# Designing a nanobody against a MoaD family protein

The target is a MoaD family protein from Thermoprotei.

Target sequence: MNRSVKVKIKVYMTLPETLGWKEKIIELPRDKSTFRDLLDKLEDIKKIKDDLEKKGWRLIILVNGKHIEFLNGMDTVLNDGDEIAIFPPAAGG

Starting nanobody, numbered sequentially along the chain: QVQLQESGGGLVQAGGSLRLSCAVSGITLSNYYVYWYRQAPGKQRELVAIIMSDGMPDYADSAKGRFTISRDNTKNTVYLQMDNLKPEDTAVYYCNADSSGGNYWGQGTQVTVSS

All structures and binding effects described here are computed predictions rather than measurements.

## 1. Ser99Asp

Problem: Should Ser99Asp, in the binder's CDR3, be a priority when choosing which nanobodies to make?

Solution: No; predicted binding falls. The replacement adds a negative charge, but neither design can be placed reliably on the target, so no contact explains the decline. The starting design remains the template.

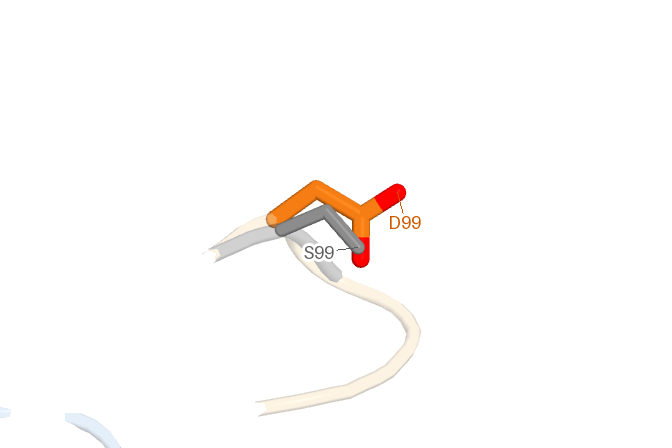
Ser99Asp, with the old side chain in gray and the new in orange; target residues, blue in these close-ups, are too distant to appear. These views use one predicted model apiece and draw its polar contacts as dashes; the text counts only contacts that most of the models share.

## 2. Tyr33Leu

Problem: True or false: compared with the template, Tyr33Leu in CDR1 changes binding very little.

Solution: False; predicted binding deteriorates. Leucine is hydrophobic but lacks tyrosine's flat ring and hydroxyl. With both binding modes uncertain, we cannot tell which feature matters. Tyr33 stays.

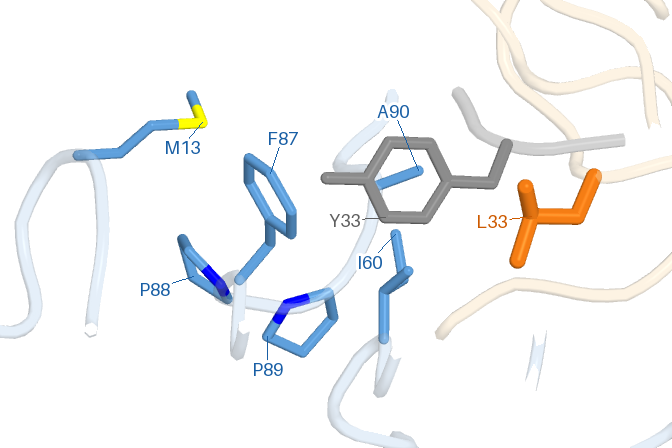
Tyr33Leu, with target residues including Ile60, Pro88, Pro89 and Ala90.

## 3. Ser53Thr

Problem: How would Ser53Thr in CDR2 change the interaction with the target?

Solution: It likely wouldn't change it, according to the prediction. Threonine keeps the hydroxyl and adds only a methyl group. There is still no dependable picture of the complex, and the template is unchanged.

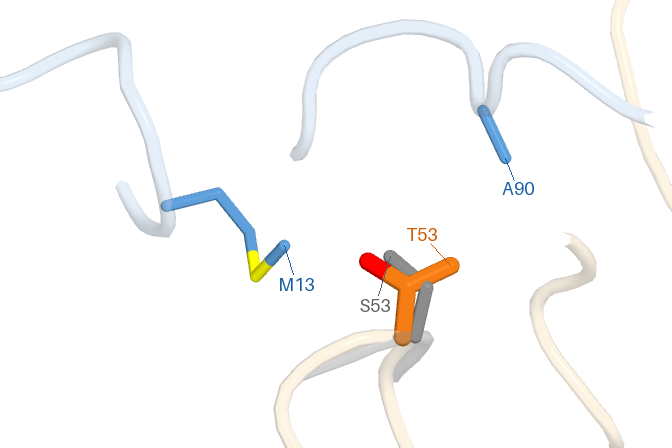
Ser53Thr, with target Met13 and Ala90.

## 4. Ser53Asp, Asp98Asn and Ser100Tyr

Problem: Is a mutant combining Ser53Asp in CDR2 with Asp98Asn and Ser100Tyr in CDR3 worth prioritizing?

Solution: Yes; predicted binding rises, and a definite binding mode emerges. Binder Tyr100 rests against target Leu52, Trp57 and Pro89, a nonpolar surface well suited to an aromatic ring, and forms a backbone-to-backbone hydrogen bond with Ala90. Binder Asn98 lies against target Arg58 and hydrogen-bonds to the backbones of Gly56 and Arg58; unlike aspartate, its side chain can donate such bonds. Binder Asp53 only grazes target Ala90.

The replacements arrive together, so none can take sole credit. All three enter the new template.

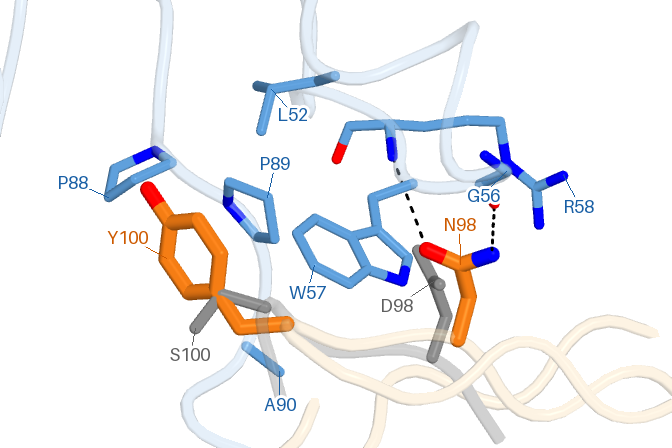
Ser100Tyr and Asp98Asn, with target residues including Leu52, Gly56, Trp57, Arg58 and Pro89.

## 5. Gly101Leu

Problem: True or false: Gly101Leu in CDR3 makes little difference to binding.

Solution: False; modelled binding worsens. Binder Gly101 only brushes target Trp57, yet with leucine the complex becomes uncertain. The loop may need glycine's flexibility, or may lack room for a side chain. Gly101 is kept.

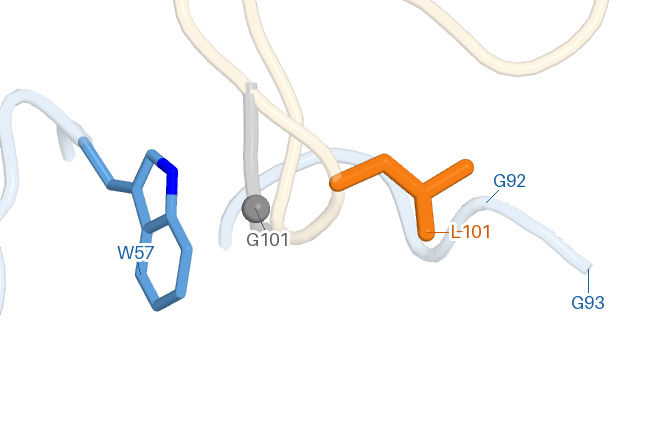
Gly101Leu, with target Trp57, Gly92 and Gly93.

## 6. Asn103Asp

Problem: What would Asn103Asp in CDR3 do to the interaction?

Solution: It is predicted to strengthen it. Binder Asn103 touches target Gly56 and hydrogen-bonds to its backbone, whereas Asp103 forms a salt bridge with target Arg58. The two side chains are nearly the same shape, so the gain probably comes from placing a negative charge beside the positive arginine. Asp103 joins the template.

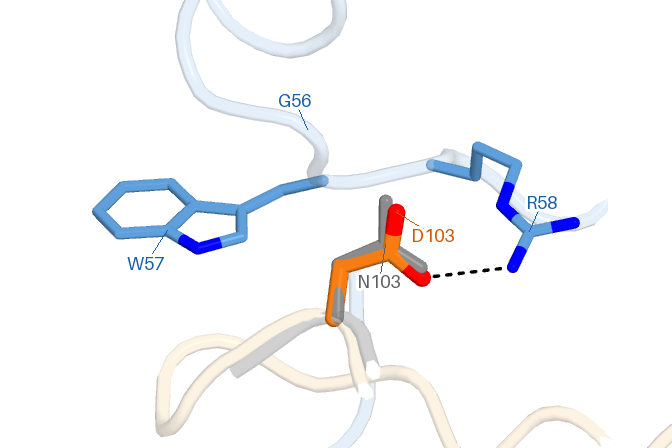
Asn103Asp, with target Gly56, Trp57 and Arg58.

## 7. Ser99Gln

Problem: Should Ser99Gln in CDR3 move up the list of binders to make?

Solution: No; predicted binding falls sharply. In the template, binder Ser99 sits against target Ala90 and uses its backbone to hydrogen-bond with Trp57. The glutamine mutant has no reliable placement, perhaps because the longer side chain crowds the target's C-terminal tail. Ser99 remains.

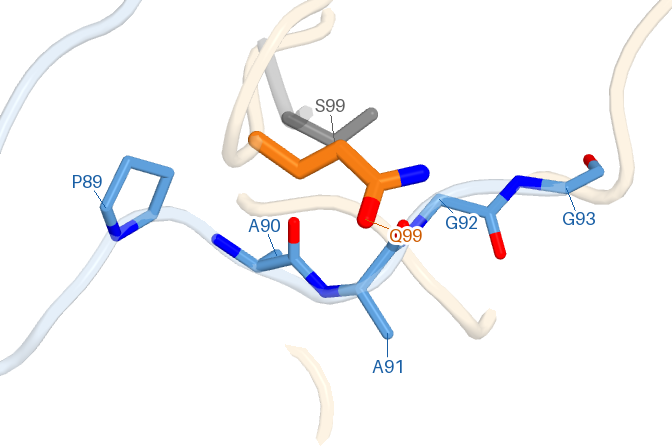
Ser99Gln, with the target stretch from Pro89 to Gly93.

## 8. Asp103Gly

Problem: True or false: Asp103Gly in CDR3 leaves binding much as it is.

Solution: False; computed binding deteriorates greatly. Glycine cannot make the salt bridge to target Arg58, and the binder's position becomes uncertain. Neutral asparagine does support a defined complex, so glycine may also cost side-chain contact or loosen the loop. The template retains Asp103.

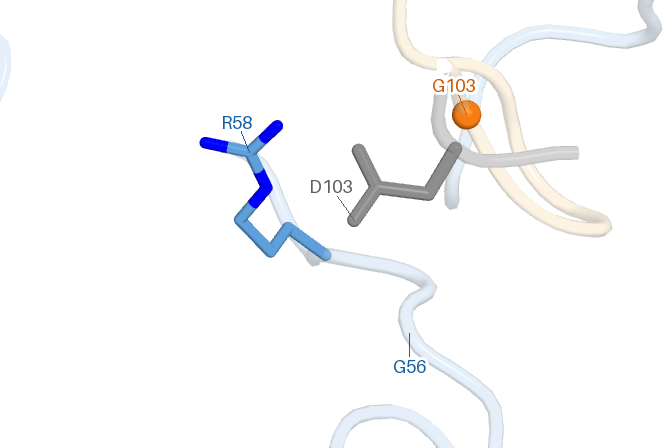
Asp103Gly, with target Gly56 and Arg58.

## 9. Tyr33Trp, Asp58Glu and Tyr100His

Problem: How would Tyr33Trp in CDR1, Asp58Glu in CDR2 and Tyr100His in CDR3 together affect the interaction?

Solution: They are expected to weaken it greatly. In the template, binder Tyr33 contacts target Ile60, Pro89 and Ala90 and hydrogen-bonds to the Pro88 backbone. Binder Asp58 lies against target Lys66 and Phe70, with a salt bridge to the lysine and a hydrogen bond to the His67 backbone. Binder Tyr100 covers target Trp57 and Pro89.

The replacements look conservative, but tryptophan is bulkier, glutamate longer and histidine more polar. No trustworthy complex results, and any of them could be responsible. None is adopted.

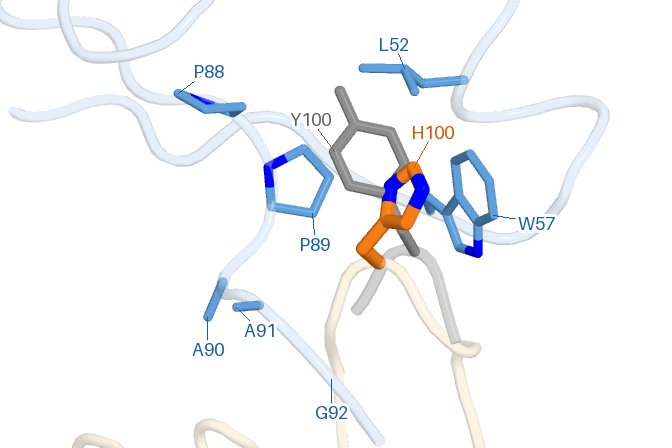
Tyr100His, with target residues including Leu52, Trp57, Pro88 and Pro89.

## 10. Asn31Gln, Tyr35Gln and Asp58Thr

Problem: Does a mutant with Asn31Gln and Tyr35Gln in CDR1 and Asp58Thr in CDR2 deserve priority?

Solution: No; predicted binding drops steeply. In the template, binder Asn31 touches target Gly92 and pairs backbones with it, while binder Tyr35 leans on target Arg58. The mutant lengthens the first side chain, removes the second's ring and takes away the charge that binder Asp58 offers target Lys66. Its binding mode is unresolved, and the three effects cannot be separated. The template stands.

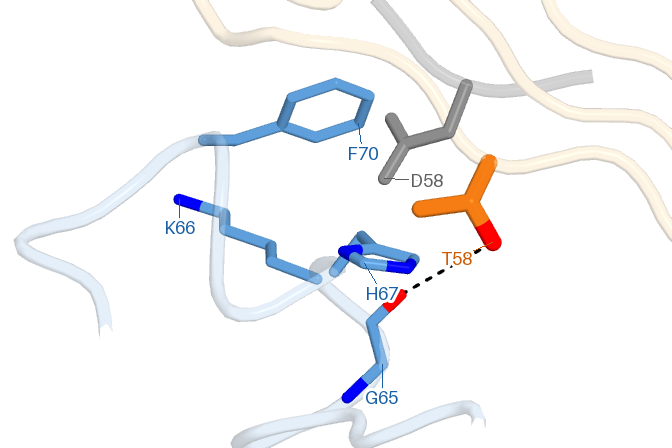
Asp58Thr, with target Gly65, Lys66, His67 and Phe70.

## 11. Asp54Ala

Problem: True or false: Asp54Ala in CDR2 has hardly any effect on binding.

Solution: False; predicted binding improves. Neither side chain makes a lasting contact with the target. Elsewhere, binder Tyr100 picks up contacts with target Leu52 and Pro88, while hydrogen bonds from binder Tyr37 to target Arg58 and from the binder's Ser99 backbone to target Trp57 disappear. Removing a charge next to binder Asp53 may let CDR2 settle differently, but the contacts do not establish a cause. Ala54 is carried into the template.

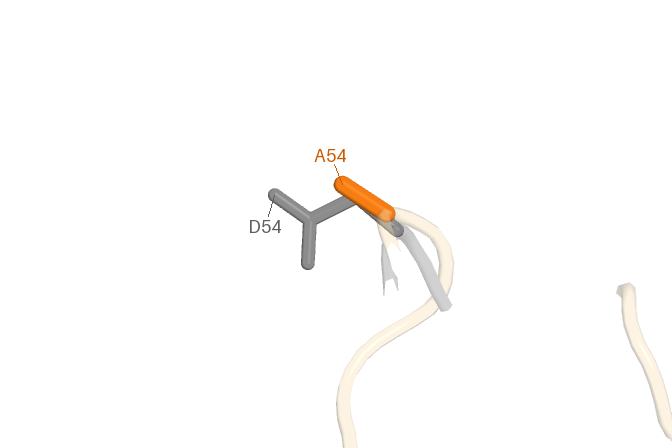
Asp54Ala, with no target residue near enough to be drawn.

## 12. Ser99Asn

Problem: How would Ser99Asn in CDR3 alter the interaction?

Solution: It would weaken it substantially in the model. Asparagine touches target Ala90 just as serine does, and binder Tyr37 regains its bond to target Arg58. However, CDR1 loses part of its hold on the tail: binder Thr28 and Asn31 lose their backbone bonds to target Gly93 and Gly92, and binder Tyr32 leaves Gly92. The larger side chain plausibly nudges the tail aside. Ser99 is retained.

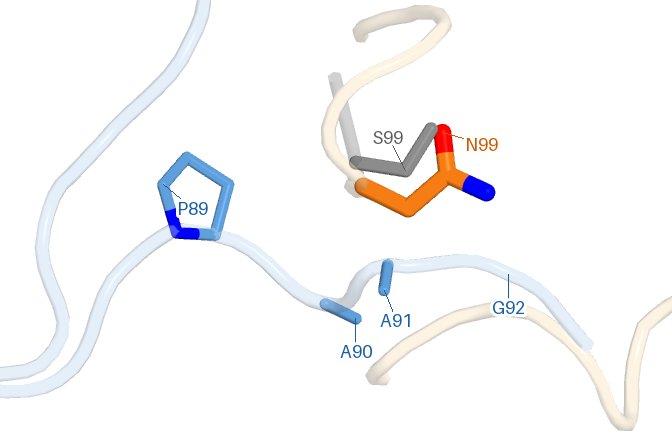
Ser99Asn, with target Pro89, Ala90, Ala91 and Gly92.

## 13. Tyr59Phe

Problem: Is there a reason to prioritize Tyr59Phe in CDR2?

Solution: No particular reason; predicted binding is about the same. This binder position hydrogen-bonds to target Lys66 through its backbone, which phenylalanine does equally well. The hydroxyl appears dispensable, and the template keeps Tyr59.

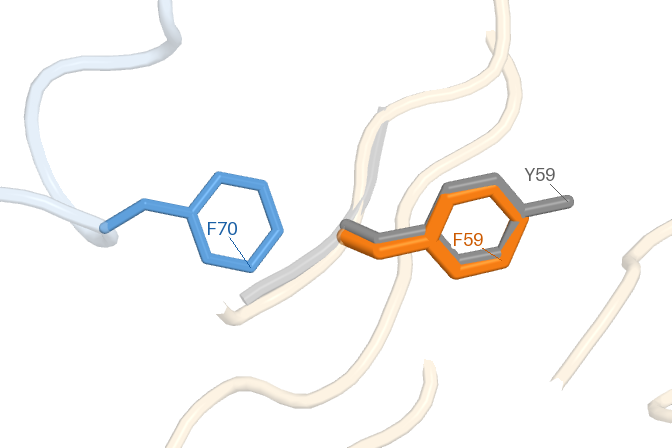
Tyr59Phe, with target Phe70.

## 14. Asn96Thr, Gly101Arg and Asp103Glu

Problem: True or false: combining Asn96Thr, Gly101Arg and Asp103Glu in CDR3 changes binding very little.

Solution: False; modelled binding is far weaker. In the template, binder Asn96 hydrogen-bonds to target Arg58, and binder Asp103 forms a salt bridge with it while touching Gly56. The mutant alters the reach of both partners and puts a long, positive side chain in place of binder Gly101, beside target Trp57. It cannot be positioned reliably, and no single cause can be identified. All three replacements are dropped.

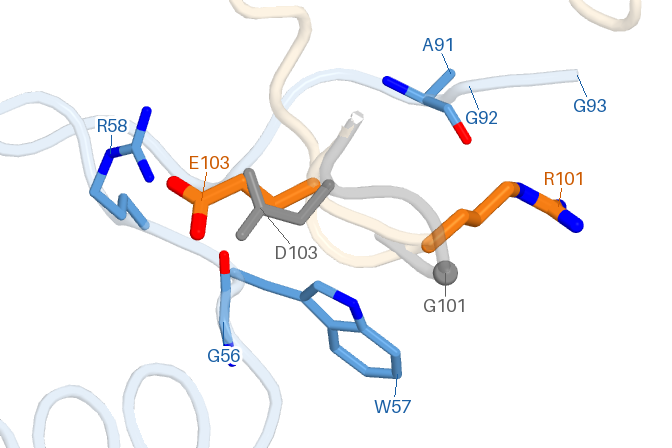
Asp103Glu and Gly101Arg, with target residues including Gly56, Trp57, Arg58 and Gly92.

## 15. Tyr32Leu

Problem: What effect would Tyr32Leu in CDR1 have on the interaction?

Solution: It is predicted to weaken it severely. Binder Tyr32 lies against target Gly92 and Gly93 and hydrogen-bonds to the Gly93 backbone. Glycines leave the backbone exposed, which suits a flat ring, and leucine only skims them and Ala90. Binder Thr28 also loses its bond to target Gly93, and binder Tyr33 lets go of target Pro88 and Pro89. Gains elsewhere, including binder Ile27 touching target Gly93, evidently do not compensate. Tyr32 stays.

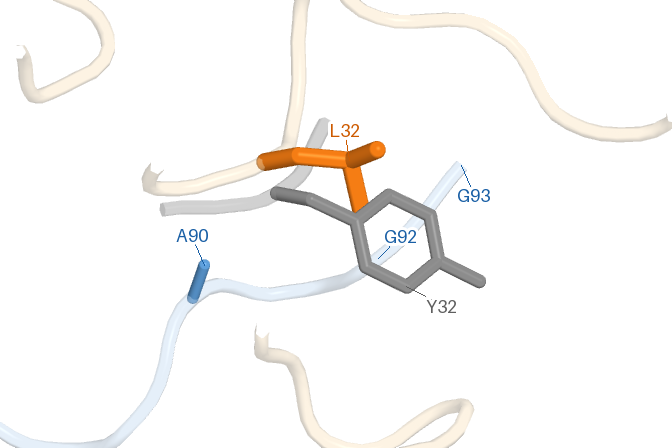
Tyr32Leu, with target Ala90, Gly92 and Gly93.

## 16. Tyr32Ser

Problem: Should Tyr32Ser in CDR1 be a priority?

Solution: No; expected binding falls a long way. Serine has a hydroxyl but little reach, and makes only a glancing contact with target Ala90. Binder Thr28 and Tyr33 suffer the same losses as with leucine, while hydrogen bonds form elsewhere to target Trp57 and Arg58. Together the two mutants suggest that neither greasy bulk nor a hydroxyl alone can do tyrosine's job. The template is unchanged.

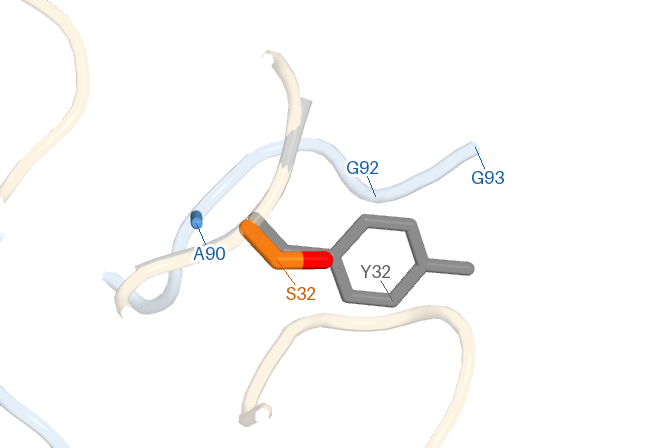
Tyr32Ser, with target Ala90, Gly92 and Gly93.

## 17. Tyr100Ser

Problem: True or false: Tyr100Ser in CDR3 barely alters binding.

Solution: False; predicted binding deteriorates sharply. Serine keeps the backbone bond to target Ala90 and adds hydrogen bonds involving Trp57, Ala90 and Gly92. But the ring's packing against target Leu52, Trp57, Pro88 and Pro89 is gone, and binder Thr28 and Asn31 release the tail. Extra hydrogen bonds apparently cannot replace the burial of that nonpolar surface. This reversal on its own shows that Tyr100 matters to the template, which keeps it.

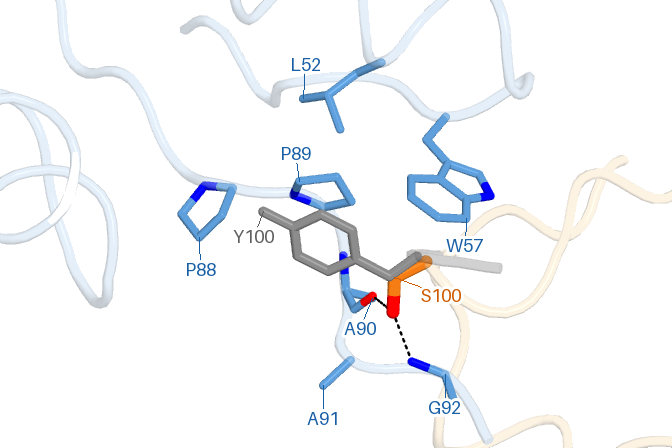
Tyr100Ser, with target residues including Leu52, Trp57, Pro88, Pro89 and Ala90.

## 18. Ser99Asp

Problem: How would Ser99Asp in CDR3 change the interaction in the current template?

Solution: It would weaken it greatly, by prediction. Binder Ser99 nestles against target Ala90, whereas the aspartate mutant has no well-defined complex. Charge may contribute, but neutral asparagine and glutamine also fare badly, so size is the likelier common cause. Serine is kept.

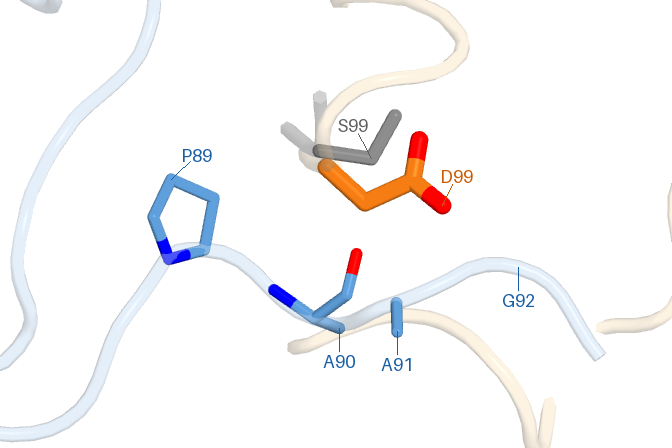
Ser99Asp, with target Pro89, Ala90, Ala91 and Gly92.

## 19. Ile50Phe, Gly101Glu and Asp103Leu

Problem: Should we prioritize Ile50Phe in CDR2 together with Gly101Glu and Asp103Leu in CDR3?

Solution: No; computed binding falls heavily. Binder Ile50 touches target Phe70, and phenylalanine reaches Ile60 and His67 as well. Binder Glu101 meets target Gly92 and hydrogen-bonds to the Gly93 backbone. However, binder Leu103 only brushes target Gly56 and Trp57 and cannot form the Arg58 salt bridge. Binder Tyr35 shifts from target Arg58 to His67, binder Met52 leaves target Ile60, and binder Tyr32 loses its bond to target Gly93. The missing salt bridge is a plausible contributor, though this mutant does not isolate it. The template stays as it is.

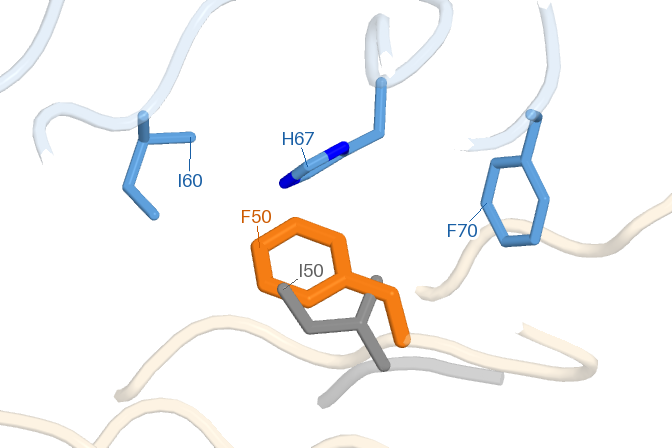
Ile50Phe, with target Ile60, His67 and Phe70.

## What the predictions favor

The best design is the template from mutant 11, carrying Ser53Asp, Asp54Ala, Asp98Asn, Ser100Tyr and Asn103Asp. Its interface is confidently modelled, and its predicted binding is far better than the starting design's.

Its sequence: QVQLQESGGGLVQAGGSLRLSCAVSGITLSNYYVYWYRQAPGKQRELVAIIMDAGMPDYADSAKGRFTISRDNTKNTVYLQMDNLKPEDTAVYYCNANSYGGDYWGQGTQVTVSS

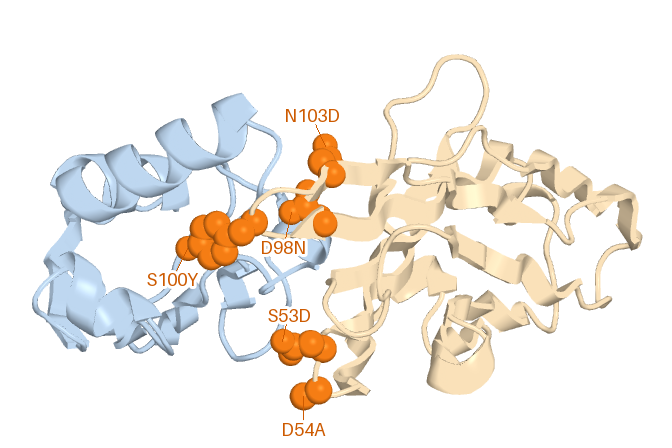
The whole final complex, with the target in pale blue, the binder in pale orange and side chains that differ from the start as orange spheres.

The predictions favor tyrosine at binder position 100, covering the target's nonpolar Leu52, Trp57, Pro88 and Pro89, and at 32, lying along the terminal glycines. Binder Thr28 and Asn31 help hold that tail through backbone bonds, while Tyr33 contacts target Ile60 and Pro88 to Ala90.

Target Arg58 is best met by a negative aspartate at binder position 103, supported by Asn96, Asn98 and the ring of Tyr35. Binder Asp58 pairs with target Lys66, binder Leu47, Ile50 and Ala60 give target Phe70 nonpolar company, and binder Tyr37 hydrogen-bonds to target Glu69. These supporting positions are not tested individually here.

Small residues are preferred at three binder positions: serine at 99, glycine at 101 and, away from the interface, alanine at 54. The predictions argue against enlarging 99 or 101, removing the rings at 32 or 100, or giving up the salt bridge at 103, even when a mutant gains other contacts in exchange.